Client: What is the target, and where does the binder sit on it?

Consultant: It is a LytR/AlgR family response regulator transcription factor from Sphingobacterium thalpophilum, possibly just one domain of it. The site spans a loop near the N-terminus, a central helix with the loop and strand that follow it, and a helical stretch near the C-terminus. The binder is a three-helix minibinder of 94 residues. Every structure, gain, loss and tie we discuss is computed rather than measured.

Client: Here is the target sequence: MIRIGTPEAARPFSSARQAGYPGRIFLEKGGRLIKVNVPEITYLRADRDYTWIYTTDSSAYLSNHGIGVLSQRLDPDKFMRVHRSYMVNLEHVQELYRDVRRFYLLVSGEIEIGVGKQYVPMVRELIF

And here is the starting binder, our first parent: DAALYRAFLQMNIAQLYGLDKAEDKYAGDPEKMRAIERYGDQMVEDLYELPALFRRLRAAVENGDEEEADRLRRQIREKMDEMWEYHQRLLRSL

The two are predicted to dock like this:
């Protein structure tokens, strides 16, 4: 058996280099590509291998990329995974509240999202 | 230090992506699902620890304690490396 030191895998993160995140992206709807301002995205919802992307004007766009892929392409200072099936734009989270068992987020006054167990530690960091 | 925190956030996003894929692939394998669950539990514990280190780093910088700040930066990077290495070992072992 050939013994080599643990190979350093390519890292998807580095404090020495910061990737830019787009402020405007093209999303498909009705056979057309629509330019959407990323700050207007309110939340994303996983649907099997697809992701629904919602905006402030209540439009919904369907992406062929899974939520895990999309989460890597959006600014982590602005977008947070809060559930296996949901990612939120923190600028559109109106309420964070807790009942006996779980944290919940109210996004754009429209949807209440329960925070998944693996996501609680980071959501708690939103509390000052 | 904001760049280091952003790297931490990016690492967590990558970890969640890897876990999503592993859970999808091995949903019918109880032994592998248990291994994935154990890793997820460890990840949760690490996610409570790392933000606390970042809070201490911010305090050290605010107080002008550059020796403590440098020590905390190293500690954070080492912890992140350990977390990422463990994540990669889990995925390779499945």
């Amino acid at each position: 058996m050939i013994r080599i030191g643990t190979p350093e895998a390519a890292r998807p993160f580095s404090s020495a280099r910061q990737a830019g995140y787009p402020g405007r992206i093209f999303l498909e709807k009705g056979g057309r590509l629509i330019k959407v301002n990323v700050p207007e995205i309110t939340y994303l919802r996983a649907d099997r291998d697809y992701t629904w992307i919602y905006t402030t004007d209540s439009s919904a766009y369907l992406s062929n990329h899974g939520i895990g892929v999309l989460s890597q392409r959006l600014d982590p200072d602005k977008f947070m995974r809060v559930h296996r099936s949901y990612m939120v734009n923190l600028e559109h989270v109106q309420e964070l509240y807790r009942d006996v068992r779980r944290f919940y987020l109210l996004v754009s006054g429209e949807i209440e999202i329960g925070v998944g167990k693996q996501y609680v530690p980071m959501v708690r960091e939103l509390i000052f | 230090d904001a760049a280091l925190y952003r790297a931490f956030l990016q690492m967590n996003i990558a970890q969640l992506y890897g876990l999503d894929k592993a859970e999808d692939k091995y949903a019918g394998d109880p032994e592998k699902m248990r291994a994935i669950e154990r890793y997820g539990d460890q990840m949760v514990e690490d996610l409570y620890e790392l933000p606390a280190l970042f809070r201490r780093l911010r305090a050290a910088v605010e107080n002008g304690d550059e020796e403590e700040a440098d020590r905390l930066r190293r500690q954070i990077r080492e912890k992140m490396d350990e977390m990422w290495e463990y994540h990669q070992r889990l995925l390779r072992s499945l």

Suppose someone swaps in Y48K on the binder's second helix. Would that be an upgrade for binding?

Consultant: No, the prediction is more of a wash. Y48 rests against the target's P121, whereas lysine only grazes it. The binder's V44 picks up contact with that proline, which may compensate. The parent stays.

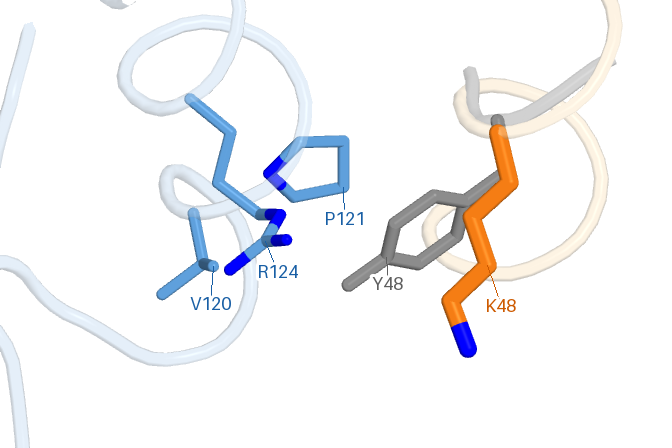
Y48K beside target V120, P121 and R124, with the old side chain gray, the new one orange and target residues blue. These views use one predicted model apiece and draw its polar contacts as dashes; the text follows the consensus of the predictions, so the two can differ.

Client: Does D20P, in the first helix, improve binding, or is it a liability?

Consultant: It's a severe predicted liability, with no reliable bound pose. D20 forms salt bridges with the target's R81 and R84. Proline removes that charge and tends to disrupt a helix, and either could explain the result.

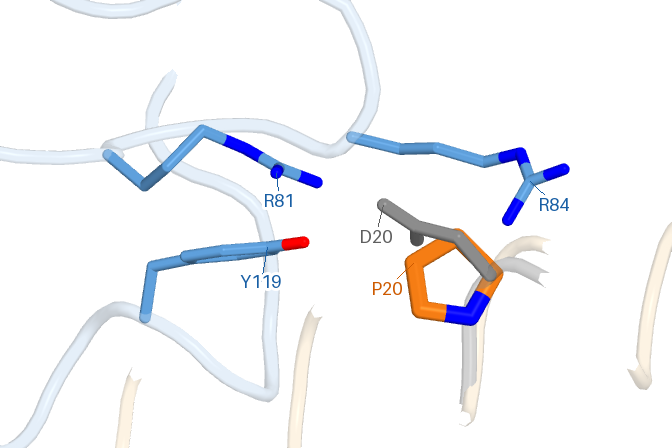
D20P laid onto the parent's pose, with target R81, R84 and Y119.

Client: How would you classify binding with I13V, also in the first helix: increased, decreased or unchanged?

Consultant: Increased, in the model. Isoleucine touches the target's S71, Q72 and P76, and valine, one carbon smaller, keeps the first two. Meanwhile the binder's L9 reaches target D77, and its Y17 reaches target Q72. I infer that the smaller side chain lets the helix settle more snugly. This variant becomes the parent.

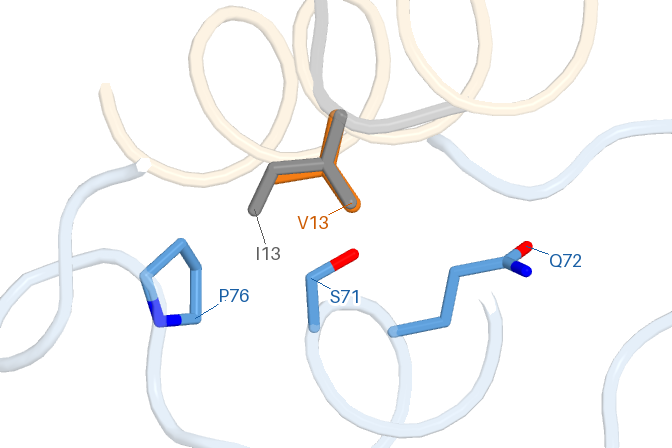
I13V with target S71, Q72 and P76.

Client: Would V44I, in the second helix, be an upgrade?

Consultant: No, a predicted downgrade. Isoleucine keeps valine's contact with the target's Q118 and adds K117. Elsewhere, though, the binder's A3, A7 and L16 lose touch with target S15, F13 and R81, respectively. The extra bulk may shift the binder, so we keep valine.

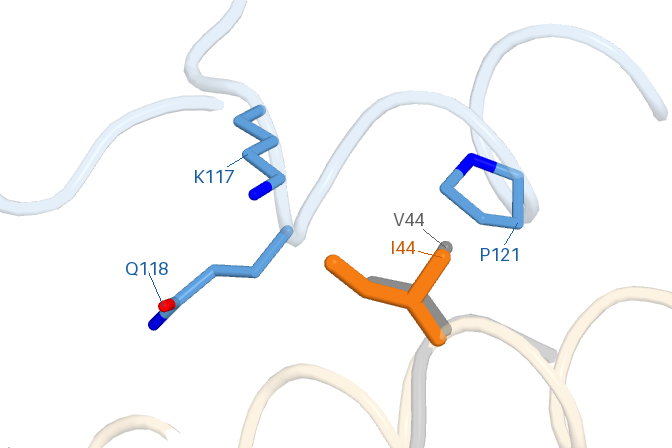
V44I with target K117, Q118 and P121.

Client: Does L16Q/P51F, in the first and second helices, help binding or hurt it?

Consultant: It is predicted to help. Glutamine keeps leucine's contacts with the target's R81 and Y119. P51 touches only target E125, while phenylalanine also covers P121 and M122, a nonpolar surface suited to an aromatic ring. Losing a proline may also steady the helix. A few contacts lapse, including binder A7 against target F13. Neither substitution is tested alone, so the credit is shared, and both enter the parent.

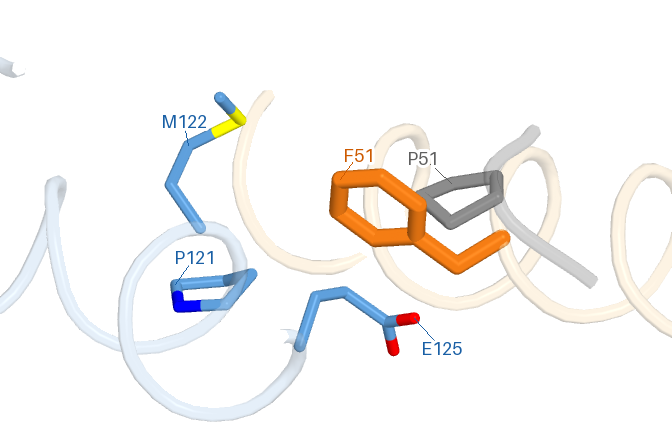
P51F with target P121, M122 and E125.

Client: Classify A3P/L47W, in the first and second helices: is binding increased, decreased or unchanged?

Consultant: Sharply decreased, by prediction. A3 has no steady contact in the parent, and proline only brushes the target's S14 and S15. Tryptophan sits on target P121 just as leucine does. The binder's L9 and R77 gain contacts, but its F8 leaves target M122 and its Q16 leaves target R81. The bulky ring may disturb the fit, though this pair alone cannot assign the blame.

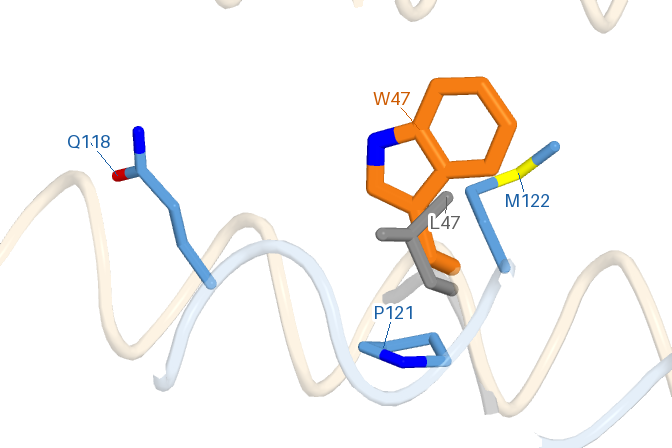
L47W with target Q118, P121 and M122.

Client: Suppose we put Y86E into the third helix. Is that an upgrade?

Consultant: No, it comes out about even in the model. Neither residue makes steady contact with the target, which probably explains why such a different side chain matters so little. The parent is unchanged.

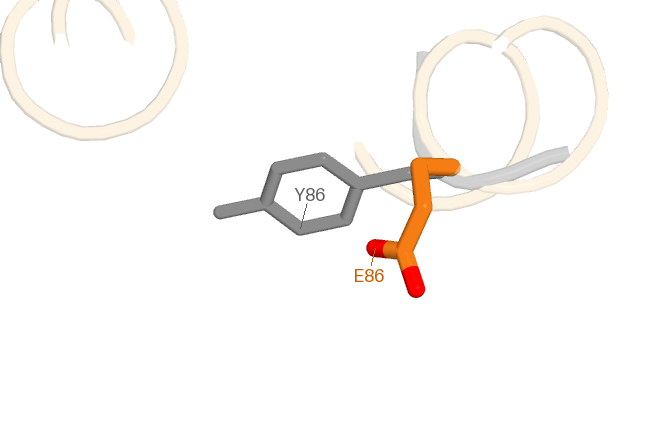
Y86E, with no target residue close enough to be drawn.

Client: Is Q10E/G40E, in the first and second helices, an improvement or a liability?

Consultant: A predicted liability. Q10 lies against the target's F13 and hydrogen bonds to its Y21. Glutamate gives up both and touches target R17 instead. Position 40 only skims target Q118, before and after. The binder's W84 gains target A10, but its D81 loses a salt bridge to target R11. I suspect the loss of Q10's contacts, although the two substitutions aren't separated.

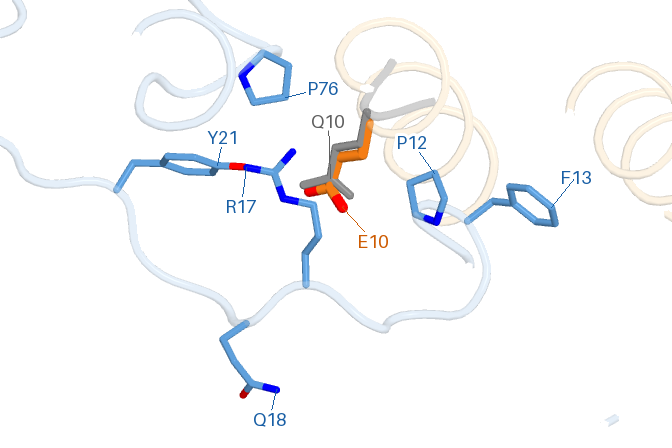
Q10E with target P12, F13, R17, Q18, Y21 and P76.

Client: With L9D/V44F, again in the first two helices, does binding go up, go down or hold?

Consultant: It is expected to go far down, and no dependable complex emerges. L9 lies against the target's P76 and D77, so aspartate would replace nonpolar packing with a negative charge beside another. V44 fits against target Q118 and P121, where even isoleucine fares worse, so phenylalanine may crowd the site. Either could be responsible.

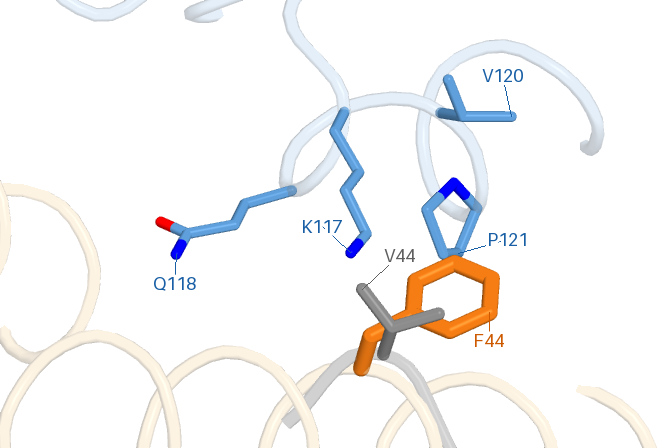
V44F laid onto the parent's pose, with target K117, Q118, V120 and P121.

Client: Would swapping in G40K be an upgrade?

Consultant: No, a computed tie. Glycine hardly reaches the target's Q118, while lysine lies along both K117 and Q118. The binder's A7 regains target F13, and its Q16 trades contact with target R81 for a hydrogen bond to Y119. These added contacts bring no clear gain, so the parent stays.

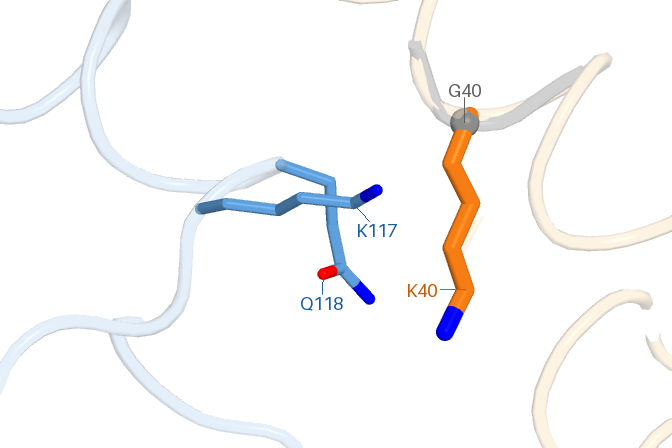
G40K with target K117 and Q118.

Client: Does V13F/Y48I improve binding, or is it a liability?

Consultant: It's a major liability in the prediction. Phenylalanine at binder position 13 keeps the target's S71, loses Q72 and reaches P76 and M87. Y48 touches target P121 and R124 in this parent, and isoleucine keeps only P121. Since position 48 tolerates lysine in the starting design, I suspect the large ring at 13, but that is an inference from a paired change.

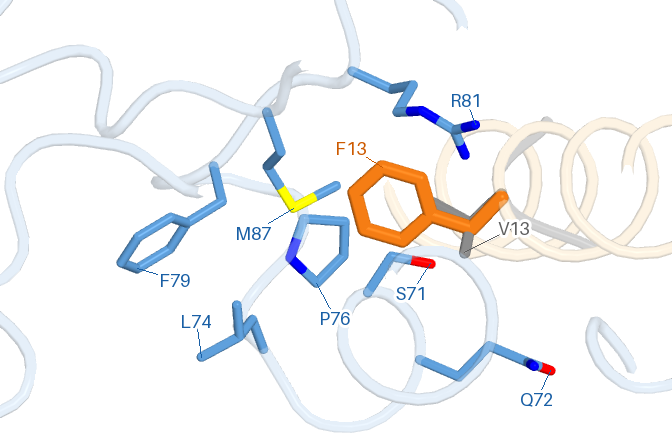
V13F with target S71, Q72, L74, P76, F79, R81 and M87.

Client: How do you classify F8E, in the first helix: increased, decreased or unchanged?

Consultant: Predicted binding is greatly decreased, and the model finds no convincing placement for the binder. F8 packs against the target's M122, a good pairing of an aromatic ring with a nonpolar, sulfur-containing side chain. Glutamate probably cannot replace that packing, and its charge would be costly to bury.

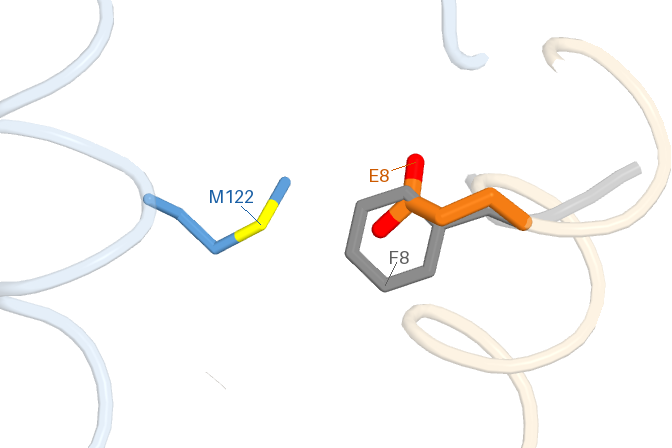
F8E laid onto the parent's pose, with target M122.

Client: Suppose someone makes R6E/D81E, in the first and third helices. Would that be an upgrade?

Consultant: No, the model calls it a downgrade. R6 rests on the target's Y21 and forms salt bridges with its D75 and D77. Glutamate holds none of these and is probably repelled by the two aspartates. At binder position 81, the longer acid loses the salt bridge to target R11 and touches target F13 instead. Both positions lose charge pairing, so this variant alone doesn't say which matters more.

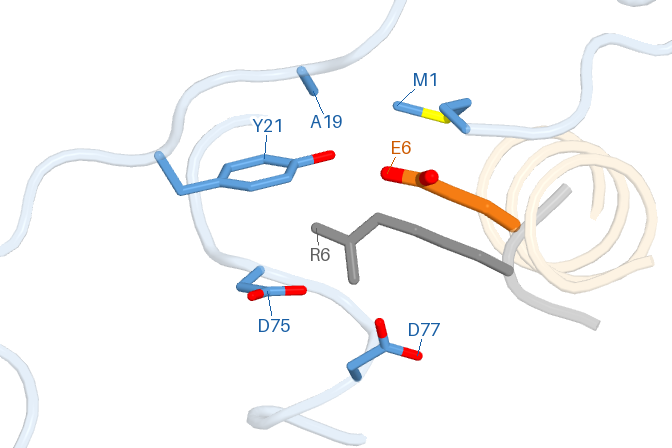
R6E with target M1, A19, Y21, D75 and D77.

Client: Is G40K/D41E, in the second helix, a benefit or a liability?

Consultant: A predicted benefit. Where glycine barely meets the target's Q118, K40 packs against it and forms a hydrogen bond. E41 gives up D41's salt bridge to target K117 and has no steady contact. The binder's Q16 again exchanges target R81 for a hydrogen bond to Y119.

Because G40K alone is neutral on the same parent, D41E seems to contribute, at least alongside the lysine. The contacts don't readily explain how, though glutamate generally suits a helix better than aspartate. Both substitutions are carried into the new parent.

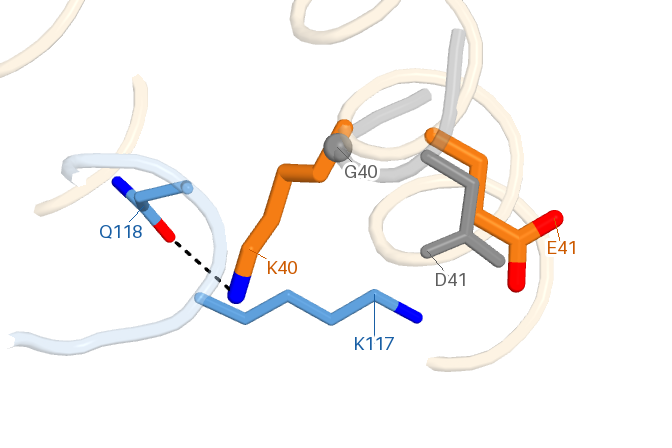
G40K/D41E with target K117 and Q118.

Client: Classify D81E alone: is binding increased, decreased or unchanged?

Consultant: Essentially unchanged, as computed. The salt bridge to the target's R11 dwindles to a glancing contact, so it appears dispensable. That points to R6E as the likelier cause of the decline with R6E/D81E, although the parents differ. We keep D81.

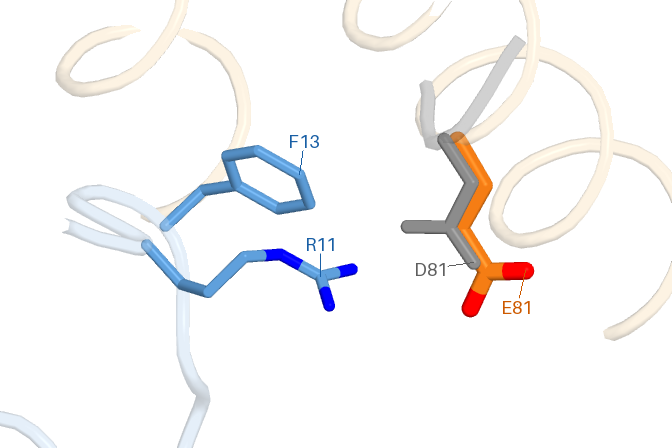
D81E with target R11 and F13.

Client: Would L47W by itself be an upgrade?

Consultant: No, it is modelled as a downgrade. Tryptophan touches the target's P121, as leucine does, and the binder's Q16 gains contact with target Q118. The contacts don't explain the decline, though the larger ring may fit awkwardly. L47W thus probably accounts for part of the drop with A3P/L47W, and leucine stays.

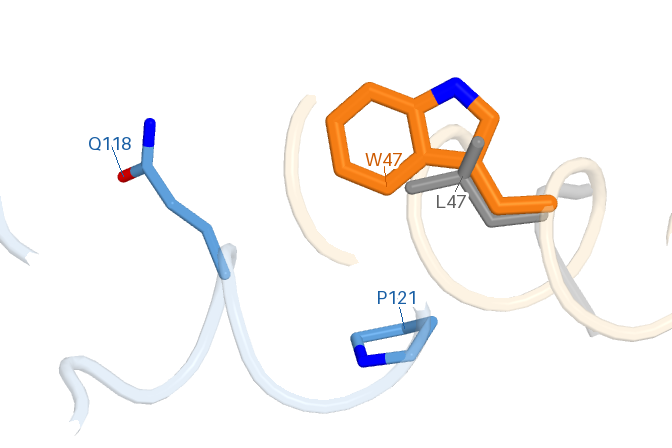
L47W with target Q118 and P121.

Client: Does V13H improve binding, or is it a liability?

Consultant: It's a liability, according to the prediction. Histidine hydrogen bonds to the backbone of the target's S71 and touches P76, but loses Q72. The binder's L9 also loses target D77, and its Y17 loses target Q72, the very contacts that appear with I13V. Taken with isoleucine and phenylalanine, this suggests that extra bulk here keeps the helix from seating well, even when it brings a hydrogen bond.

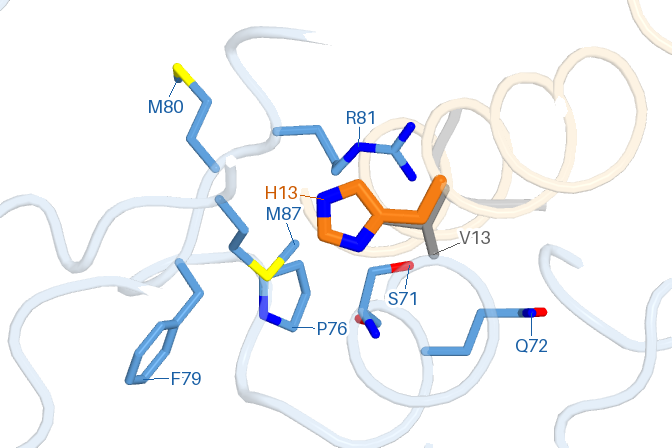
V13H with target S71, Q72, P76, F79, M80, R81 and M87.

Client: Which design comes out best overall?

Consultant: The one carrying I13V/L16Q/G40K/D41E/P51F. It is predicted to bind far better than the starting design, with a confidently modelled interface. Its sequence is: DAALYRAFLQMNVAQQYGLDKAEDKYAGDPEKMRAIERYKEQMVEDLYELFALFRRLRAAVENGDEEEADRLRRQIREKMDEMWEYHQRLLRSL

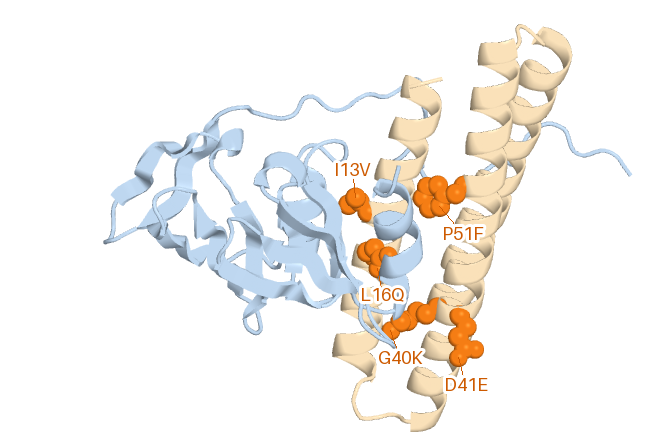
The whole final complex, with the target pale blue, the binder pale orange and the side chains that differ from the start as orange spheres.

Client: So what does this target want from a binder?

Consultant: Along the binder's first helix, the predictions favor a positive charge at 6 for target D75 and D77, a large nonpolar residue at 8 for target M122, and an acid at 20 for target R81 and R84. They favor a small valine at 13 against target S71 and Q72. The binder's L9 on target P76, and its Q10 on target F13 and Y21, also look worth keeping, though both are changed only in pairs.

On the second helix, they favor moderate nonpolar side chains, V44 and L47, around target Q118 and P121. Binder F51 over target P121 and M122 is favored together with Q16 at target Y119, and binder K40 at target Q118 together with E41. The third helix covers target P12 and F13 with M80 and W84, which remain untested, while binder positions 48, 81 and 86 each tolerate a substitution.

The predictions argue against extra bulk at binder positions 13, 44 and 47, proline at 20, and an acid at 8 or, probably, at 6, 9 or 10. A new contact or hydrogen bond is not enough when the neighbors lose their fit.